Engineer: The target is ribosomal protein uL23 from Thermoplasma acidophilum: MKGDIIISPLSTEKTALMAEKENKLTLMVRRDANREMIKKEVEERFGVKVEGINVMITKKGKKAIVKLAKEYSAEEIAERIGVF

The starting minibinder has 94 residues: SLLDKKVLVVMPDGDSLLLTLRQAKKLIKRLPKKNKEFRDFLLDLINIAEDEYEEDENDPYGPVMKIEDAPPEFKESFKKGKKILEKIIKEDNQ

Folding the sequences together gives this model.
Amino acid sequence: MKGDIIISPLSTEKTALMAEKENKLTLMVRRDANREMIKKEVEERFGVKVEGINVMITKKGKKAIVKLAKEYSAEEIAERIGVF
Amino acid sequence: SLLDKKVLVVMPDGDSLLLTLRQAKKLIKRLPKKNKEFRDFLLDLINIAEDEYEEDENDPYGPVMKIEDAPPEFKESFKKGKKILEKIIKEDNQ
Repeated sequence: MKGDIIISPLSTEKTALMAEKENKLTLMVRRDANREMIKKEVEERFGVKVEGINVMITKKGKKAIVKLAKEYSAEEIAERIGVF
Repeated sequence: SLLDKKVLVVMPDGDSLLLTLRQAKKLIKRLPKKNKEFRDFLLDLINIAEDEYEEDENDPYGPVMKIEDAPPEFKESFKKGKKILEKIIKEDNQ
């Protein structure tokens, strides 16, 4: 169950800029995931520290925007995740 | 234009904001520094809403963004942001 919380990264021009300029990961997450579950999964899976999370429900699903601590690079992680 | 497209933001208690992307950008510039979490939310909201509009340009309805999981202090910041938005709307109508 823990490994299923993150459905996919969102890869758009906007999310790439958010990773580069704001150190944020943008993720599609399971509908039943809450802020604490998402933080724990991101920190454990990628070995990072999360500074903040915004969670929004849209027509497309539940999206999480995760700001990483400055010691970590969201852009680097986004590239790693998007290379499948 | 995309800047005239609207977003409806709904809090768990039913409080809401209806604003254009243009108004959201103006609101970000006018928020006090202490409203950092609400400013960061508006920045994320703009980026996500623009992506949704670009992917679904034929949808006659704007995005509705429901907030189910936010810190308690966010509610106070949300209410203060609404008051500033009201000023922006009044100024734009002059």

Where do they meet?

Analyst: The binder's second helix lies across target strand residues N54, M56 and I65, with acidic side chains reaching target lysines K14, K24 and K63. Its third strand pairs with the backbone of target I57, and the following loop meets target R35. All structures and outcomes here are computed predictions, not measurements.

Engineer: Binder K66 makes that backbone pairing, and D69 forms a salt bridge with target R35. Is K66L/D69E bad news for binding?

Analyst: No, it's good news: predicted binding improves, making this the incumbent, the design that further substitutions build on. L66 keeps the pairing and adds packing against target I57. E69 loses the salt bridge but rests against target N34 and R35. The added nonpolar contact may help, though neither substitution is tested alone.

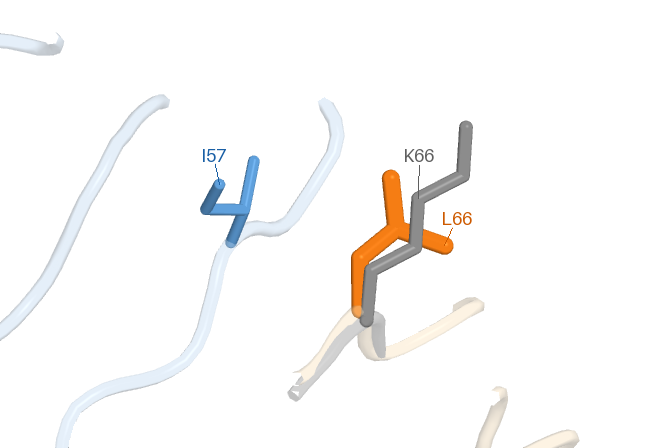
K66L beside target I57, with the old side chain gray, the new one orange and the target blue. Each close-up shows one of several predicted models, with close polar atoms joined by dashes; the text counts only contacts that most of the models share.

Engineer: Binder D44 bridges to target K24 and hydrogen-bonds to N54, while binder M65 touches target M56. Does D44W/M65V cost us anything?

Analyst: Yes, much of the predicted binding is lost, and no reliable pose emerges. Tryptophan may fit poorly in the aspartate's polar site, but M65V could contribute too.

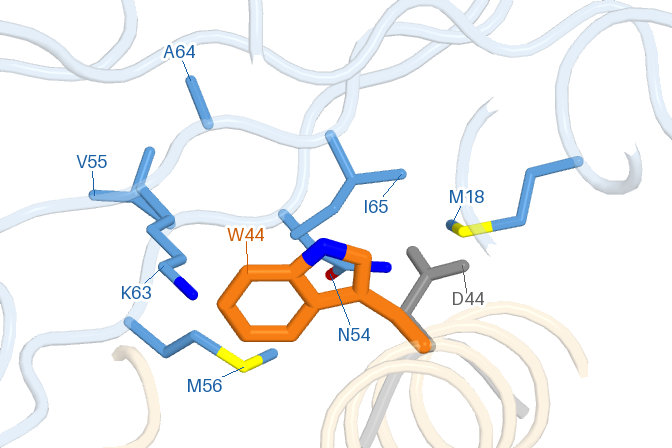
D44W overlaid on the incumbent's pose, near target N54, M56 and I65.

Engineer: In the second helix, F41 lies against target N54 and M56, and N47 hydrogen-bonds to target E22. Claim: F41H/N47E and the incumbent bind about equally. True or false?

Analyst: False; the variant is predicted to bind worse. H41 hydrogen-bonds to target N54 but leaves M56, and E47 puts a negative charge near target E22. Lost packing and repulsion are both plausible causes.

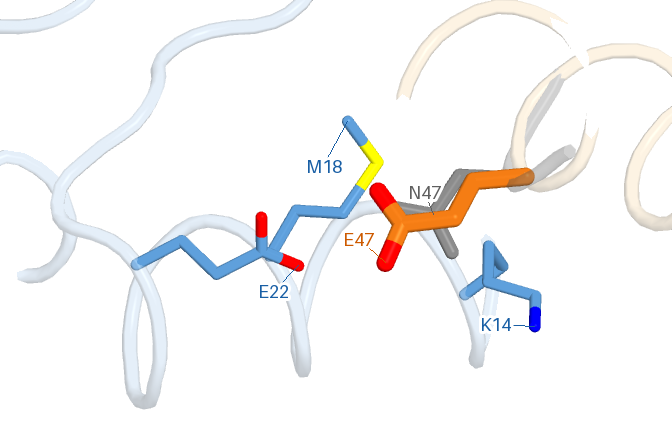
N47E with target K14, M18 and E22.

Engineer: Binder M65 touches target M56, and loop residue E68 meets target I57 and bridges to K62. What's the verdict on M65Y/E68P?

Analyst: Favourable: modelled binding improves, and this becomes the incumbent. Y65 spans target M56 and T58, while P68 gives up the salt bridge and sits against target V55 and I57. Broader packing and a stiffer loop may outweigh the lost charge pair.

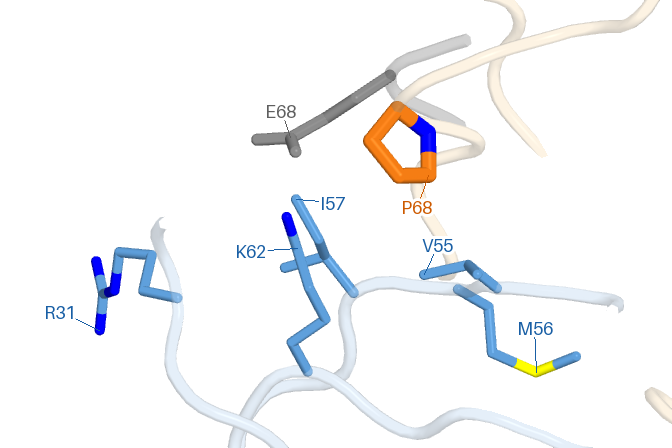
E68P near target V55, I57 and K62.

Engineer: L17, in the binder's second strand, has no lasting target contact, and loop residue D56 bridges to target K59. Is L17M/D56E bad news?

Analyst: Neither good nor bad: predicted binding is about the same, so the incumbent stays. Neither new residue holds a target contact, which suggests that this salt bridge is dispensable.

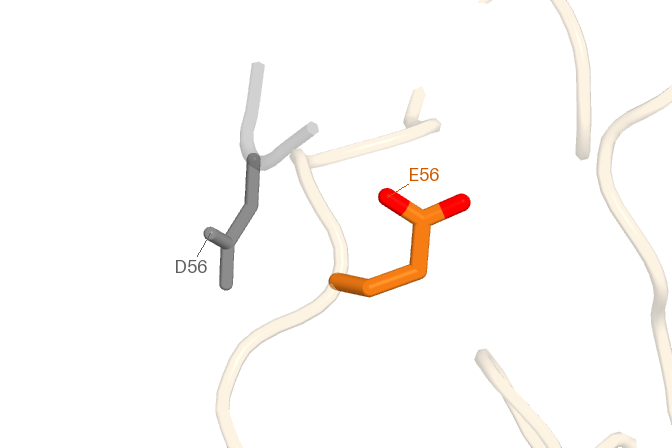
D56E with the earlier binder overlaid on the new pose and no target residue close enough to draw.

Engineer: Binder F41 covers target N54 and M56, and binder P68 covers target V55 and I57. Does F41S/P68I cost us anything?

Analyst: Yes, computed binding falls sharply. S41 hydrogen-bonds to target N54 without the ring's packing, I68 only grazes the target, and binder Y65 loses its contacts. Both designs that replace F41 fare worse, hinting that the ring matters, though neither isolates it.

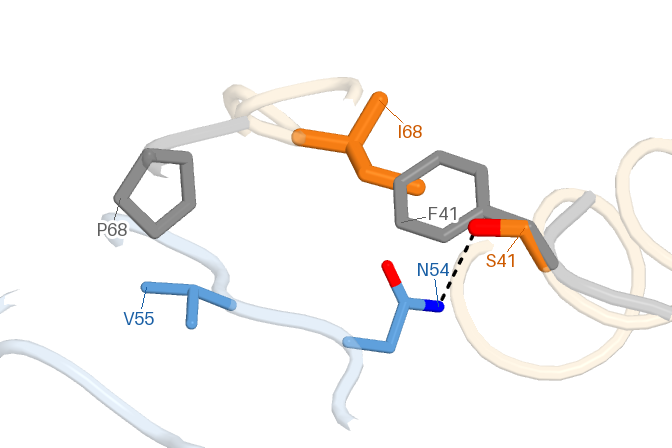
P68I and F41S near target N54 and V55, with the earlier binder overlaid on the new pose.

Engineer: In the binder's loops, D59 bridges to target K59, and P68 still rests on target V55 and I57. Claim: D59M/P68W binds about as well as the incumbent. True or false?

Analyst: False; it is predicted to bind far worse, with no dependable pose. Tryptophan may be too large for the proline's place, or the lost charge pair may matter.

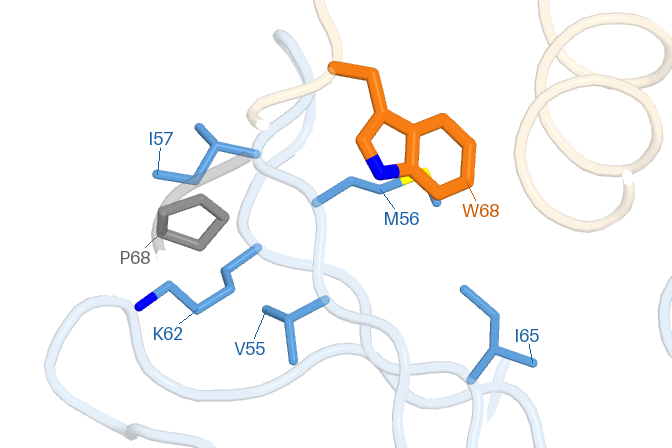
P68W overlaid on the incumbent's pose, near target V55, I57 and K62.

Engineer: Binder L45, in the second helix, just brushes target M56, and binder E69 contacts target N34 and R35. What's the verdict on L45G/E69Q?

Analyst: Unfavourable, with much weaker predicted binding and an uncertain placement. Glycine may destabilize the helix, but its effect cannot be separated from that of E69Q.

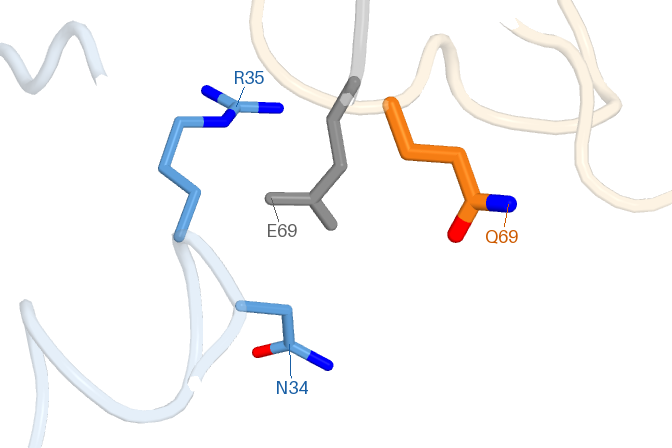
E69Q beside target N34 and R35.

Engineer: Binder D44 engages target K24, N54 and I65, while F74, in the binder's third helix, has no stable target contact. Is D44Y/F74L bad news?

Analyst: Yes, very bad news for predicted binding, and the pose is unresolved. An aromatic residue again replaces D44, pointing to crowding or lost polar bonds, although F74L might disturb the binder's fold.

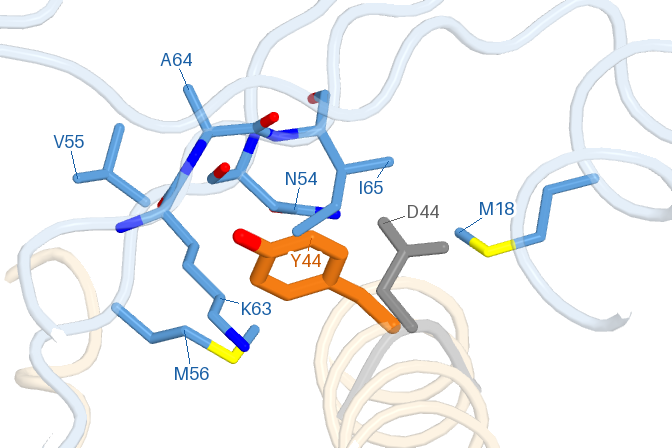
D44Y overlaid on the incumbent's pose, near target N54, M56 and I65.

Engineer: Binder L45 grazes target M56. Binder E50 and E52 bridge to target K14 and K63 respectively, and binder Y65 covers target M56 and T58. Does L45F/E50N/E52F/Y65N cost us anything?

Analyst: Yes, a great deal of modelled binding. There is no trustworthy pose to inspect, but removing two acids facing lysines along with the tyrosine ring could explain it.

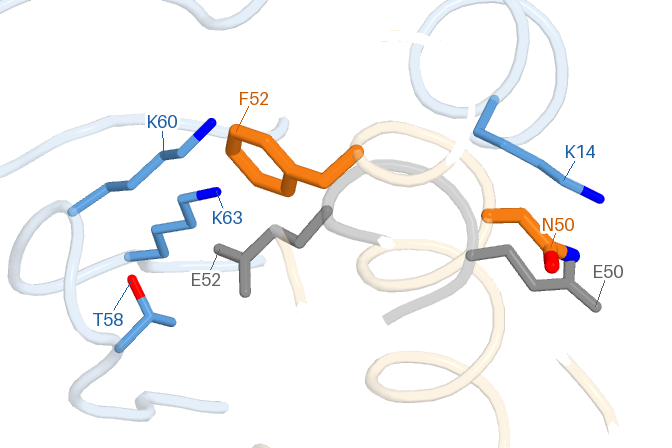
E52F and E50N overlaid on the incumbent's pose, with target K14, T58, K60 and K63.

Engineer: Binder E50 pairs with target K14, while binder Y65, L66 and E69 meet target T58, I57 and R35 respectively. Claim: E50R/Y65Q/L66V/E69Y and the incumbent bind about equally. True or false?

Analyst: False; predicted binding is far worse, and no clear arrangement emerges. Arginine may repel target K14, and the other substitutions may loosen the strand and loop.

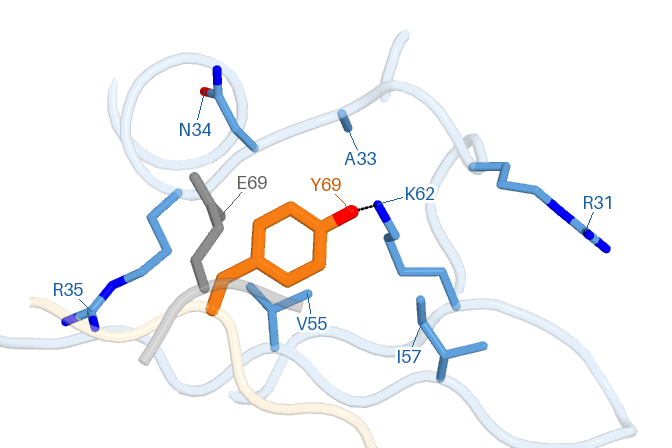
E69Y near target R31, N34 and R35.

Engineer: In the second helix, N47 touches target M18, and D51 meets target T12 and K14. Binder P63, in the third strand, and P72, in the third helix, lack lasting target contacts. What's the verdict on N47V/D51E/P63D/P72K?

Analyst: Favourable: predicted binding improves, giving a new incumbent. V47 lies against target K14 and M18, E51 keeps the hydrogen bond to target T12, and D63 gains a salt bridge with target K59. K72 makes no regular contact, and binder Y65 leaves target M56. The new packing and charge pair are likely contributors, but no single substitution can take the credit.

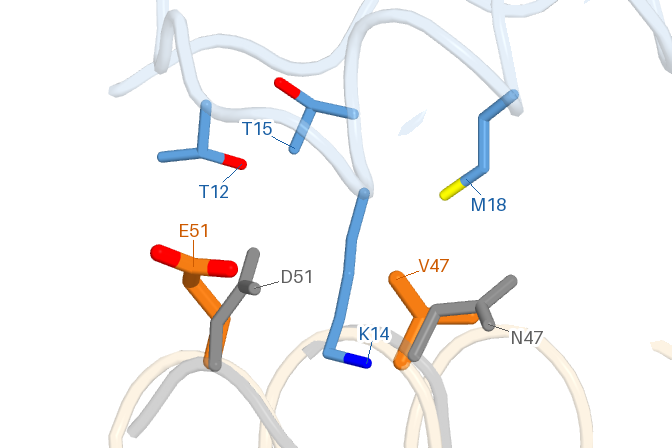
D51E and N47V with target T12, K14, T15 and M18.

Engineer: Binder L66 holds target I57 through both backbone and packing, while L19, in the binder's second strand, has no persistent target contact. Is L19F/L66F bad news?

Analyst: Yes, predicted binding weakens. F66 keeps the backbone bond but loses the packing against target I57, so leucine may fit better. L19F could also act through the fold.

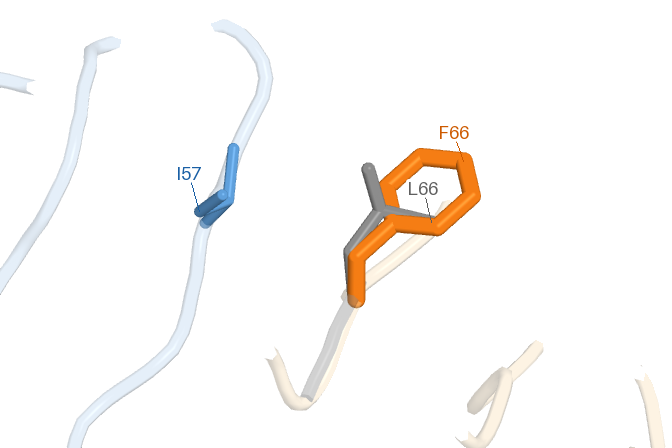
L66F beside target I57.

Engineer: Binder V47 touches target K14 and M18. In the third strand, D63 bridges to target K59, L66 pairs with target I57, and I67 brushes target V55. Does V47F/D63T/L66F/I67T cost us anything?

Analyst: Yes, the predicted loss is large. F47 reaches more of the target, but the salt bridge and backbone pairing disappear, and T67 holds no contact. Extra helix packing apparently cannot make up for a loosened strand.

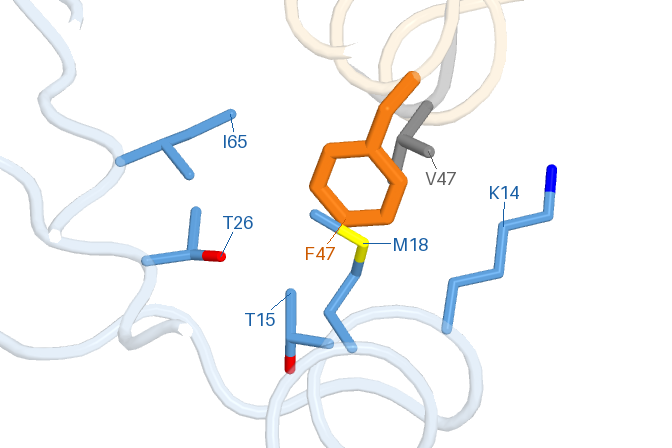
V47F among target K14, T15, M18, T26 and I65.

Engineer: Binder D44 bonds to target K24 and N54, and binder E51 hydrogen-bonds to target T12. Claim: D44V/E51Q binds about as well as the incumbent. True or false?

Analyst: False; its computed binding is far worse. V44 still touches target I65, and Q51 target T12, but their polar bonds are gone. Since valine is small, bulk alone seems unlikely to explain all the losses involving D44, though E51Q may share the blame here.

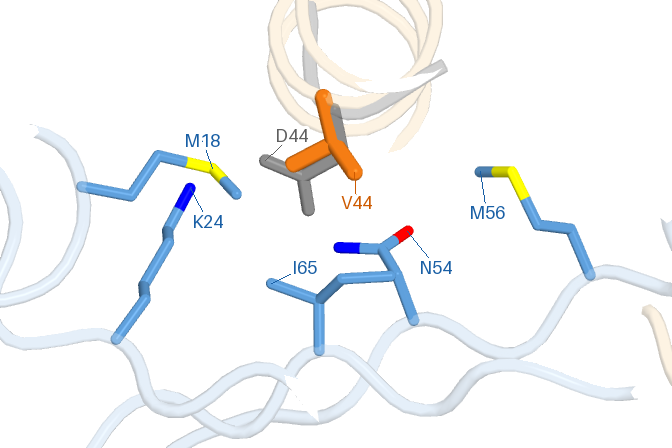
D44V near target K24, N54 and I65.

Engineer: In the second helix, D40 bonds to target K24 and N54, and E50 bridges to target K14. Binder loop residues N35 and G62 have no steady partners on the target. What's the verdict on N35A/D40Q/E50A/G62P?

Analyst: Neutral. Predicted binding is essentially unchanged, and the incumbent stays. Q40 hydrogen-bonds to target K24, A50 still touches target K14, and the loop residues gain no contacts. Both salt bridges appear dispensable in this combination.

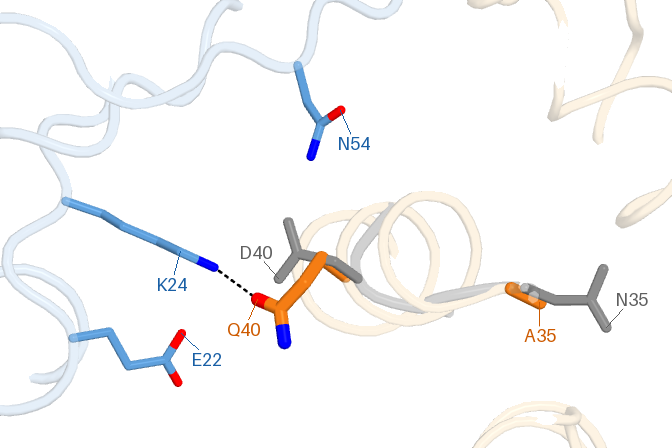
D40Q and N35A, with target E22, K24 and N54.

Engineer: Which design is best overall?

Analyst: The one carrying N47V/D51E/P63D/M65Y/K66L/E68P/D69E/P72K. It is predicted to bind far better than the start, with a confidently modelled interface: SLLDKKVLVVMPDGDSLLLTLRQAKKLIKRLPKKNKEFRDFLLDLIVIAEEEYEEDENDPYGDVYLIPEAPKEFKESFKKGKKILEKIIKEDNQ

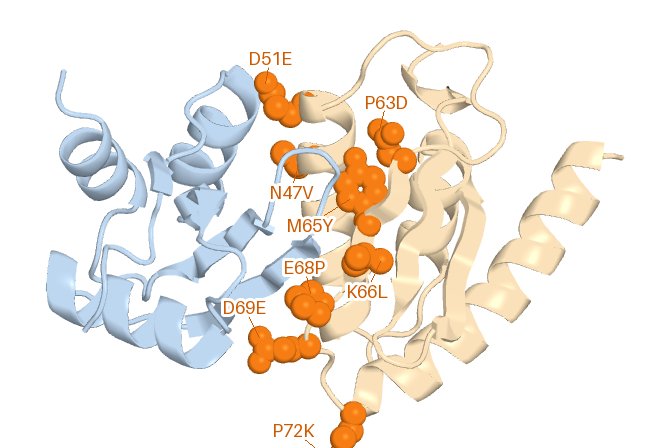
The final complex, with the target pale blue, the binder pale orange and side chains that differ from the start as orange spheres.

Engineer: What does this target want from a binder?

Analyst: The predictions favour a helix and a paired strand, with nonpolar packing bordered by acids. Because the substitutions come in groups, each position's preference is an inference.

On the binder's helix, they favour aromatic F41 against target N54 and M56, compact nonpolar V47 against target K14 and M18, and I48 against target M56 and I65. Acids suit binder position 44, facing target K24 and N54, position 51, facing target T12, and position 52, facing target T58 and K63.

Along the strand and loop, they favour acidic D63 by target K59, Y65 on target T58, and L66 both pairing with and packing against target I57. Rigid P68 suits target V55, and E69 suits target N34 and R35.

Designs fare worse when they put hydrophobic or aromatic residues at binder position 44, polar ones at 41, glycine at 45, phenylalanine at 66, or isoleucine or tryptophan at 68. The salt bridges from binder positions 40, 50 and 56 look optional, so the predictions favour well-placed acids and close fit over simply adding charge pairs.